The target was the X8 domain-containing protein from Artemisia annua.

Target sequence: MIIEQDKRWCVSRSQTPASKLQQVLDNVCARLDCKEILPGGSCYAPNNYINHGSYAIDLDYRVNNVCDASYATITNKDPSFETCVYP

Starting nanobody (numbered sequentially along the chain): QVQLQESGGGLVQAGGSLRLSCAASGQTLSRYYTGWFRQAPGKEREFVALIYASGTNTYYADSVQGRFTISRDNAETTVYLQMNSLKPEDTAVYYCAALRWVTDSGGALKIYWGQGTQVTVSS

A model of the two together, with the target as the first chain:
């Protein structure tokens, strides 16, 4: 069966404050596998809250279909870059 | 600020076992990833193992998977690395590390390092 897929991601809004992204990271990474944003992971660099926070948001979106519009937004543009592949 | 002290390093024959300990002082390791990195002479420090939360989220480098086991005590003050089937290429200084996202540096993952303990595996 061939299914045309219009894949979407959930990523941080540009204005989301670092304190909110820390809360997201703490919550998501306590429940889900965040190895890719830890040292040695393909999404670790750059080491900043926008990169790591957006990855964690998208991970929760992929696993649990959660995308909270108060700090995140849905995109159909693949946010992956270099070695970092968003789920 | 968490402070980390490693112990348990030493000389061991290939195929042998060794257990490293890392004691936290000043505070518990709750809300930290904690674990081990290692650095051989002339090489960059590399990830070995990390543990988080109630000890169910564990991560290992491919080179040690199946041979090393990371654990943490119930009080969250000590992290252990059980190293089995040791090989000469495991020879390195092993550093305990604690990792946490912090907001005071623009929201980055910060790493707190121990002083290191030498592990030497003879052939």
């Amino acid at each position: 069966m061939i299914i045309e897929q219009d894949k979407r991601w959930c990523v941080s809004r540009s204005q989301t404050p670092a304190s909110k992204l820390q809360q997201v990271l703490d919550n998501v990474c306590a429940r889900l596998d965040c190895k890719e944003i830890l040292p040695g992971g393909s999404c670790y660099a750059p080491n900043n809250y926008i990169n790591h926070g957006s990855y964690a948001i998208d991970l929760d979106y992929r696993v649990n279909n959660v995308c909270d519009a108060s700090y995140a937004t849905i995109t159909n543009k693949d946010p992956s870059f270099e070695t970092c592949v968003y789920p | 600020q968490v402070q980390l002290q490693e112990s348990g390093g030493g000389l061991v024959q290939a195929g042998g076992s060794l257990r490293l300990s890392c004691a936290a002082s000043g505070q518990t390791l709750s809300r930290y990833y904690t674990g081990w990195f290692r650095q051989a002479p002339g090489k960059e420090r590399e990830f070995v193992a990390l543990i988080y939360a109630s000890g169910t989220n564990t991560y290992y480098a491919d080179s040690v998977q199946g041979r090393f086991t990371i654990s943490r005590d119930n009080a969250e003050t000590t992290v252990y690395l059980q190293m089995n089937s040791l090989k000469p290429e495991d020879t390195a200084v092993y550093y305990c590390a604690a990792l946490r996202w912090v907001t005071d540096s623009g929201g980055a993952l910060k790493i707190y390092w121990g002083q290191g303990t030498q592990v030497t595996v003879s052939s």

All structures and binding effects here are computed predictions, not experimental measurements.

## Variant 1: Y33H + L109I

In CDR1, the binder's Y33 lay against target C29 and L38 and hydrogen-bonded to the C29 backbone. In CDR3, L109 contacted target L38, P39 and Y44 and hydrogen-bonded to N47 through its backbone. The variant ranked far lower than the starting design. H33 only grazed C29, while I109 kept Y44 and N47 but lost L38 and P39. Both mutations shed nonpolar contact, so either could have been responsible.

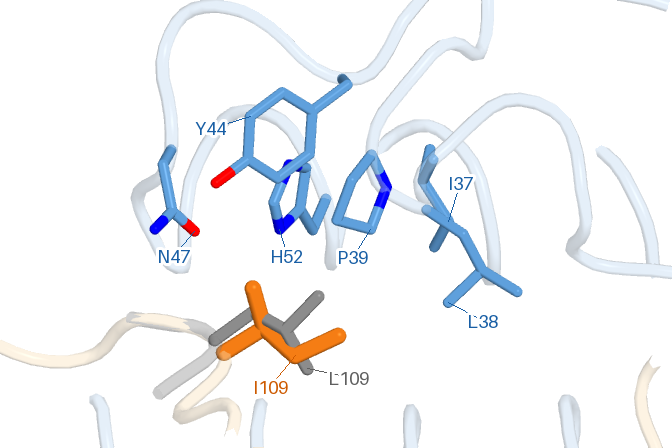
L109I near target L38, P39, Y44 and N47, with the old side chain gray, the new one orange and target residues blue. Throughout, dashed lines are the polar contacts of just the one model drawn; the text goes by what most predictions agree on, which may be fewer bonds.

## Variant 2: G106E + L109Y

CDR3's G106 had only brushed target Y49, while L109 sat against L38, P39 and Y44. This pair ranked far below the parent. It could not be placed reliably on the target, leaving no contacts to interpret, though tyrosine may have been too bulky for the leucine's site.

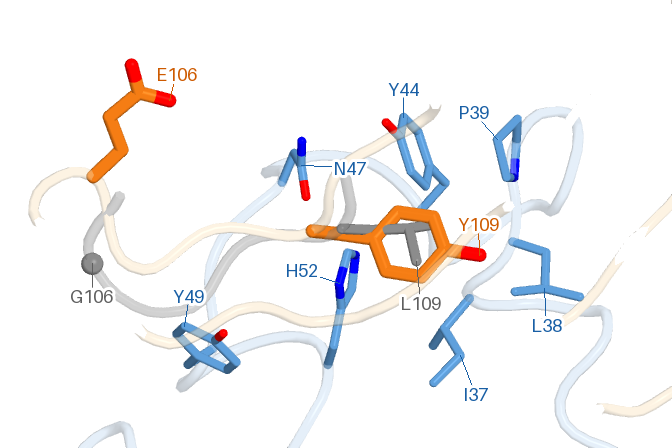
L109Y and G106E with target L38, P39, Y44, N47 and Y49.

## Variant 3: Y33L + L109A

These mutations replaced the binder's Y33 and L109, which both touched target L38. The result ranked much lower. L33 scarcely reached C29, and A109 kept only the backbone hydrogen bond to N47. A methyl group was probably too small to cover target L38, P39 and Y44, although the two effects were not separated.

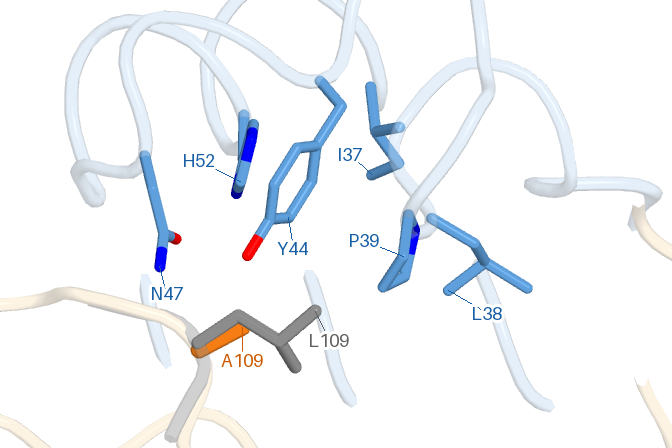
L109A beside target L38, P39, Y44 and N47.

## Variant 4: Y33G + G107Q

Y33G removed the ring that met target C29 and L38, and G107Q replaced a CDR3 glycine that skimmed target N48 and Y49. The variant ranked about level with the parent, which was retained. G33 made no lasting contact, but Q107 settled against target N47. Either the tyrosine was dispensable or new contacts such as this one offset its loss.

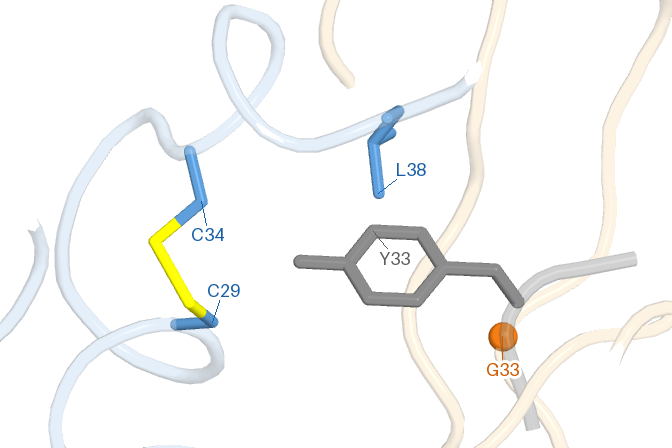
Y33G with target C29, C34 and L38.

## Variant 5: Y33G + T103I

The same tyrosine deletion was paired with a change at CDR3's T103, which rested on target helix residues S19 and Q22. This combination ranked far lower. I103 added target A18, but the binder's L50 and Y59 lost L38, and L99 lost P39. Since Y33G had been tolerated alongside G107Q, either isoleucine suited this largely polar spot poorly or the compensation from Q107 was missing.

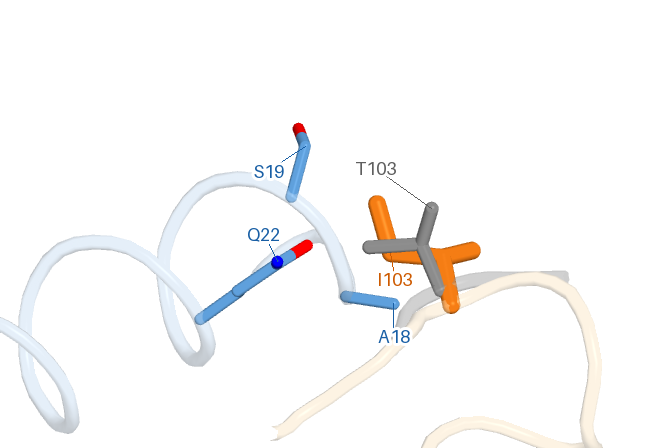
T103I next to target A18, S19 and Q22.

## Variant 6: Y33L + L109W

The binder's Y33, at target C29 and L38, became leucine, and L109, at L38, P39 and Y44, became tryptophan. The ranking fell far below the parent's. No trustworthy binding geometry emerged. As in variant 2, a large ring at 109 may not have fitted, but Y33L could also have contributed.

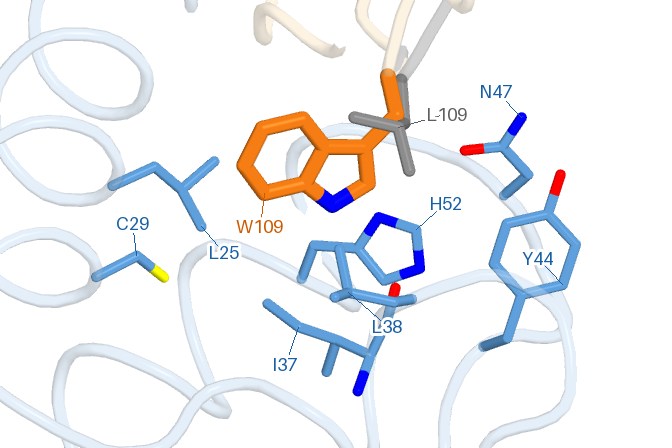
L109W with target I37, L38, Y44, N47 and H52.

## Variant 7: Y52W + T103I

CDR2's Y52 had touched target A30, and T103 had touched S19 and Q22. Together the mutations ranked much lower. W52 lay against target D33 instead, I103 kept its neighbors and added a backbone hydrogen bond to Y49, and the binder's Y59 lost L38. These contacts did not readily explain so large a drop, though T103I had now appeared in both this variant and variant 5.

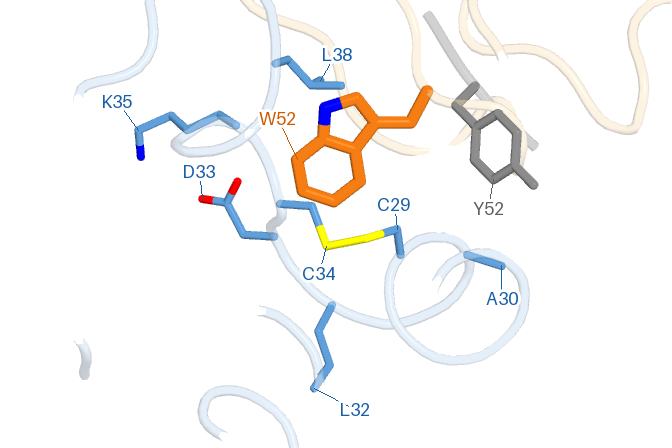
Y52W among target A30, D33, C34 and L38.

## Variant 8: N57R + G106P

N57 in CDR2 hydrogen-bonded to the backbone of target C29, and G106 made only glancing contact with target Y49. This variant ranked higher and became the parent.

R57 hydrogen-bonded to the target's R31 backbone and lay against D33, a plausible neighbor for a positive side chain. P106 had no consistent contact, but proline may have stiffened CDR3, where A108 gained backbone hydrogen bonding to target N47. The binder's Y52 also traded A30 for a hydrogen bond to the C34 backbone. Neither mutation could be credited alone.

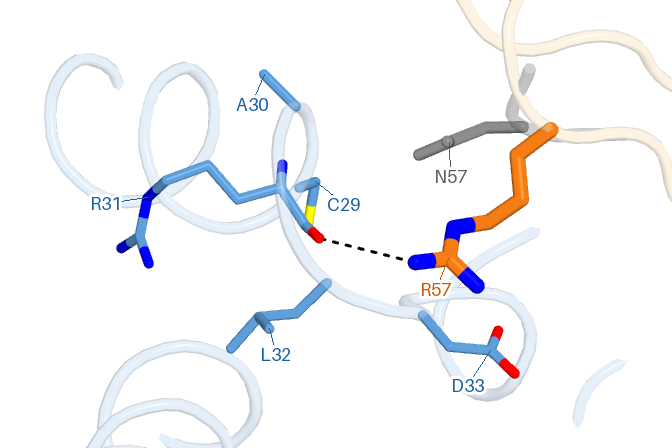
N57R near target C29, R31 and D33.

## Variant 9: Y33K + S54L

In the new parent, Y33 still touched target L38 and bonded to the C29 backbone, while CDR2's S54 had no regular partner. The pair ranked lower. K33 formed a salt bridge with target D26, and L54 remained unengaged. Meanwhile the binder's W101 lost L38, Y59 lost K35, and Y52 lost its bond to C34. The salt bridge apparently did not make up for these losses.

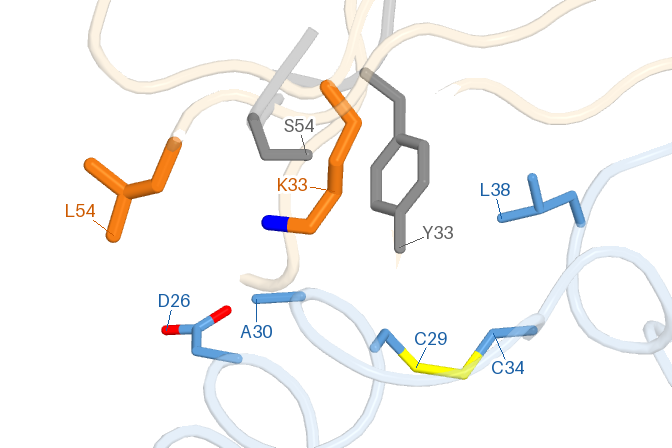
Y33K and S54L with target D26, C29, A30 and L38.

## Variant 10: W101D + L109W

CDR3's W101 nestled among target L25, C29, I37, L38 and Y49, with a hydrogen bond to H52 and another from its backbone to Q22. L109 covered the neighboring L38, P39 and Y44. Replacing both ranked far lower, and the modelled placement was unreliable. A small charged aspartate was probably a poor match for the tryptophan's hydrophobic pocket, but L109W had also accompanied a large drop earlier.

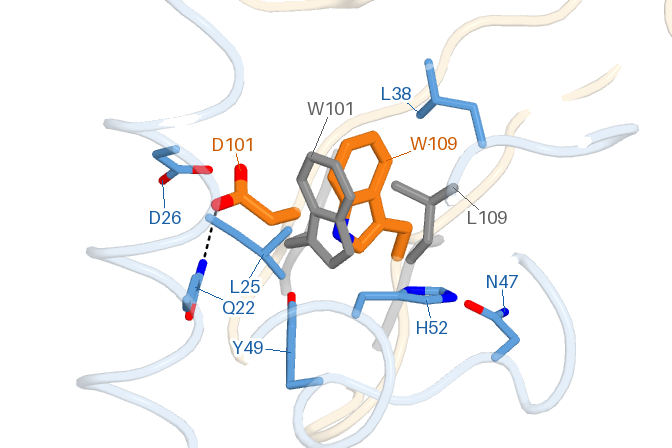
W101D and L109W with target Q22, L25, L38, N47 and H52.

## Variant 11: Y33H + Y59F

Y33 bridged target C29 and L38, while CDR2's Y59 hydrogen-bonded to target D33 and leaned on D33, K35 and L38. The variant ranked below the parent. H33 again hardly met C29, and F59 retained only its contact with D33. Without a hydroxyl it could not form that hydrogen bond, which may have added to the cost of both positions leaving L38.

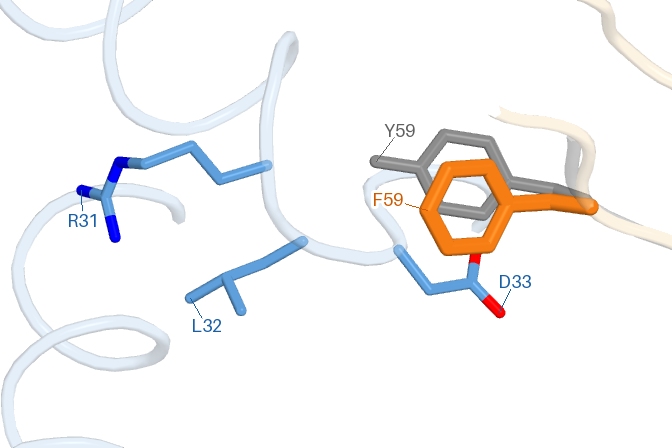
Y59F near target R31, L32 and D33, with the old binder laid onto the new pose.

## Variant 12: R57V + T103H

The binder's R57 engaged target R31 and D33, and T103 now sat against A18, Q22 and Y49. This design ranked lower. V57 fell out of steady contact, and Y52 lost its bond to target C34. H103 touched A18, S19 and Y49, with a backbone bond to Y49, but left Q22. Valine's short reach and histidine's bulk were both plausible causes.

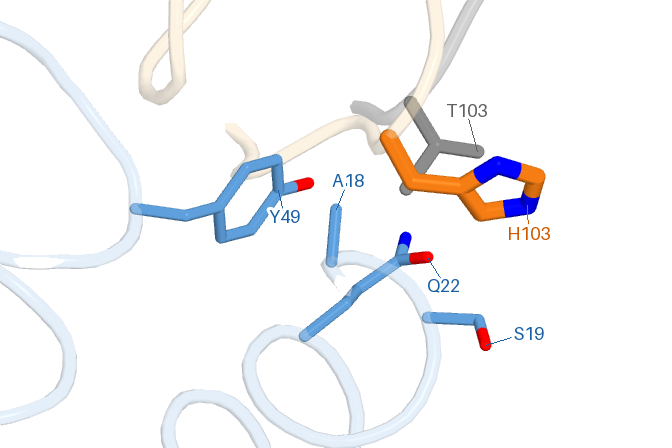
T103H beside target A18, S19, Q22 and Y49.

## Variant 13: W101T + V102I

W101 filled the pocket lined by target L25, C29, I37, L38 and Y49, and its neighbor V102 made a backbone hydrogen bond to Y49. The variant ranked far lower, with no dependable pose. Because isoleucine could in principle keep a backbone bond, the likelier cause was that threonine, like aspartate, could not fill the tryptophan's space.

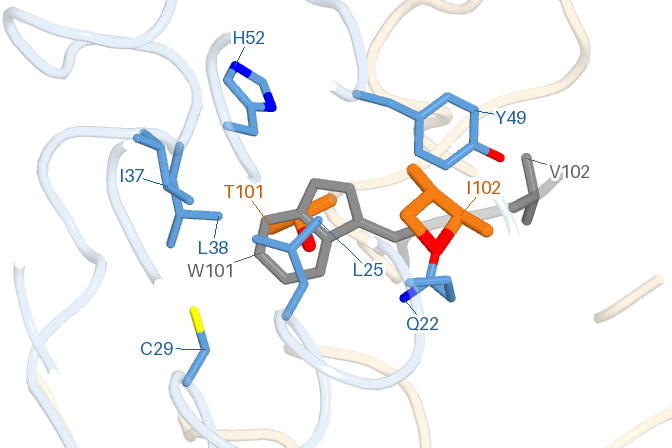
W101T and V102I with target L25, C29, I37, L38, Y49 and H52.

## Variant 14: T34S + G107D

CDR1's T34 had no persistent target contact, and G107 lightly touched target N47 and Y49. The pair ranked higher and was carried forward as the parent.

S34 stayed off the target, while D107 rested against N47, as Q107 had. The binder's Y52 gained L38 and a hydrogen bond to the K35 backbone, and Y33 lost its bond to C29. A polar side chain beside N47 may have helped, but so might an indirect effect of S34.

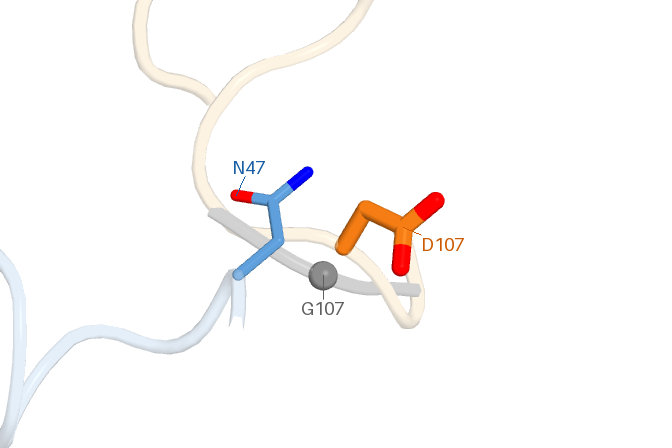
G107D next to target N47.

## Variant 15: R100K + T103S

CDR3's R100 just reached target Q22, and T103 contacted A18, Q22 and Y49. The ranking was essentially unchanged, so the parent stayed. K100 had no stable contact, and S103 exchanged Y49 for S19. The binder's W101 and V102 lost backbone bonds to Q22 and Y49, respectively, while D104 and S105 gained backbone bonds to Y49, perhaps an even trade.

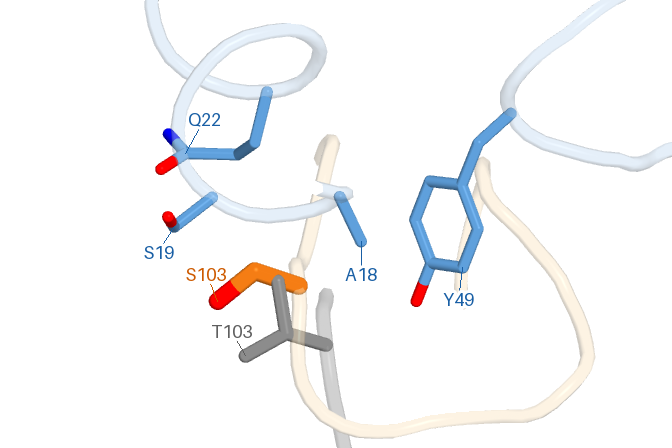
T103S with target A18, S19, Q22 and Y49.

## Variant 16: T103S + D107E

T103, on target A18, Q22 and Y49, was shortened, and D107, on target N47, was lengthened. This variant ranked about the same as the parent and was not adopted. S103 touched S19 and Q22, and E107 kept N47. Both conservative swaps appeared to be tolerated.

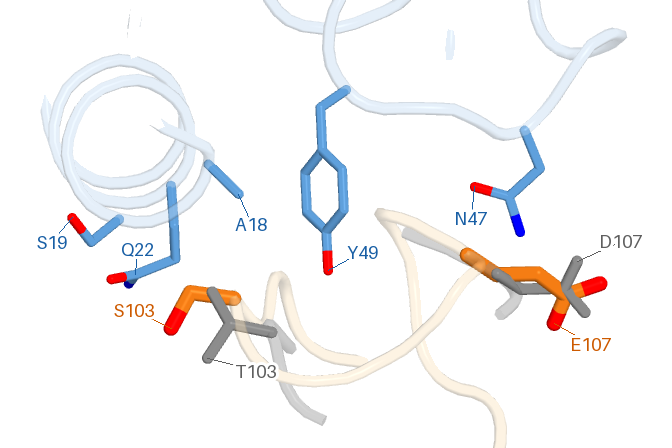
T103S and D107E with target A18, S19, Q22, N47 and Y49.

## The resulting design

Variant 14 was the best overall, carrying T34S + N57R + G106P + G107D. It ranked far higher than the start, with a confidently predicted interface.

Final sequence: QVQLQESGGGLVQAGGSLRLSCAASGQTLSRYYSGWFRQAPGKEREFVALIYASGTRTYYADSVQGRFTISRDNAETTVYLQMNSLKPEDTAVYYCAALRWVTDSPDALKIYWGQGTQVTVSS

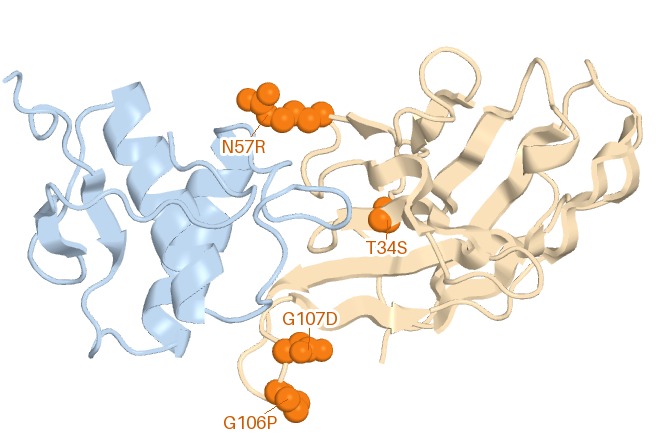
The final complex, with the target pale blue, the binder pale orange and side chains that differ from the start as orange spheres.

All mutations came in pairs, so single-position preferences remained inferences. The predictions favored a hydrophobic center, with the binder's W101 in the pocket formed by target L25, C29, I37, L38 and Y49, and L109 against P39 and Y44. Binder residues Y33, L50, Y52 and Y59 surrounded target L38, while F37, F47 and L99 covered P39.

Around that center, they favored polar contacts: tyrosines at binder positions 52 and 59 to hydrogen-bond along the target's D33 to P39 loop, arginine at 57 beside D33, and aspartate or glutamate at 107 beside N47. Proline at 106 accompanied added CDR3 backbone bonding to N47, and small, polar threonine or serine suited 103.

The changes to avoid, on these predictions, were shrinking W101, replacing L109 with a smaller, β-branched or aromatic residue, and enlarging 103. Y33 was also safer kept, since only one variant lacking it matched its parent.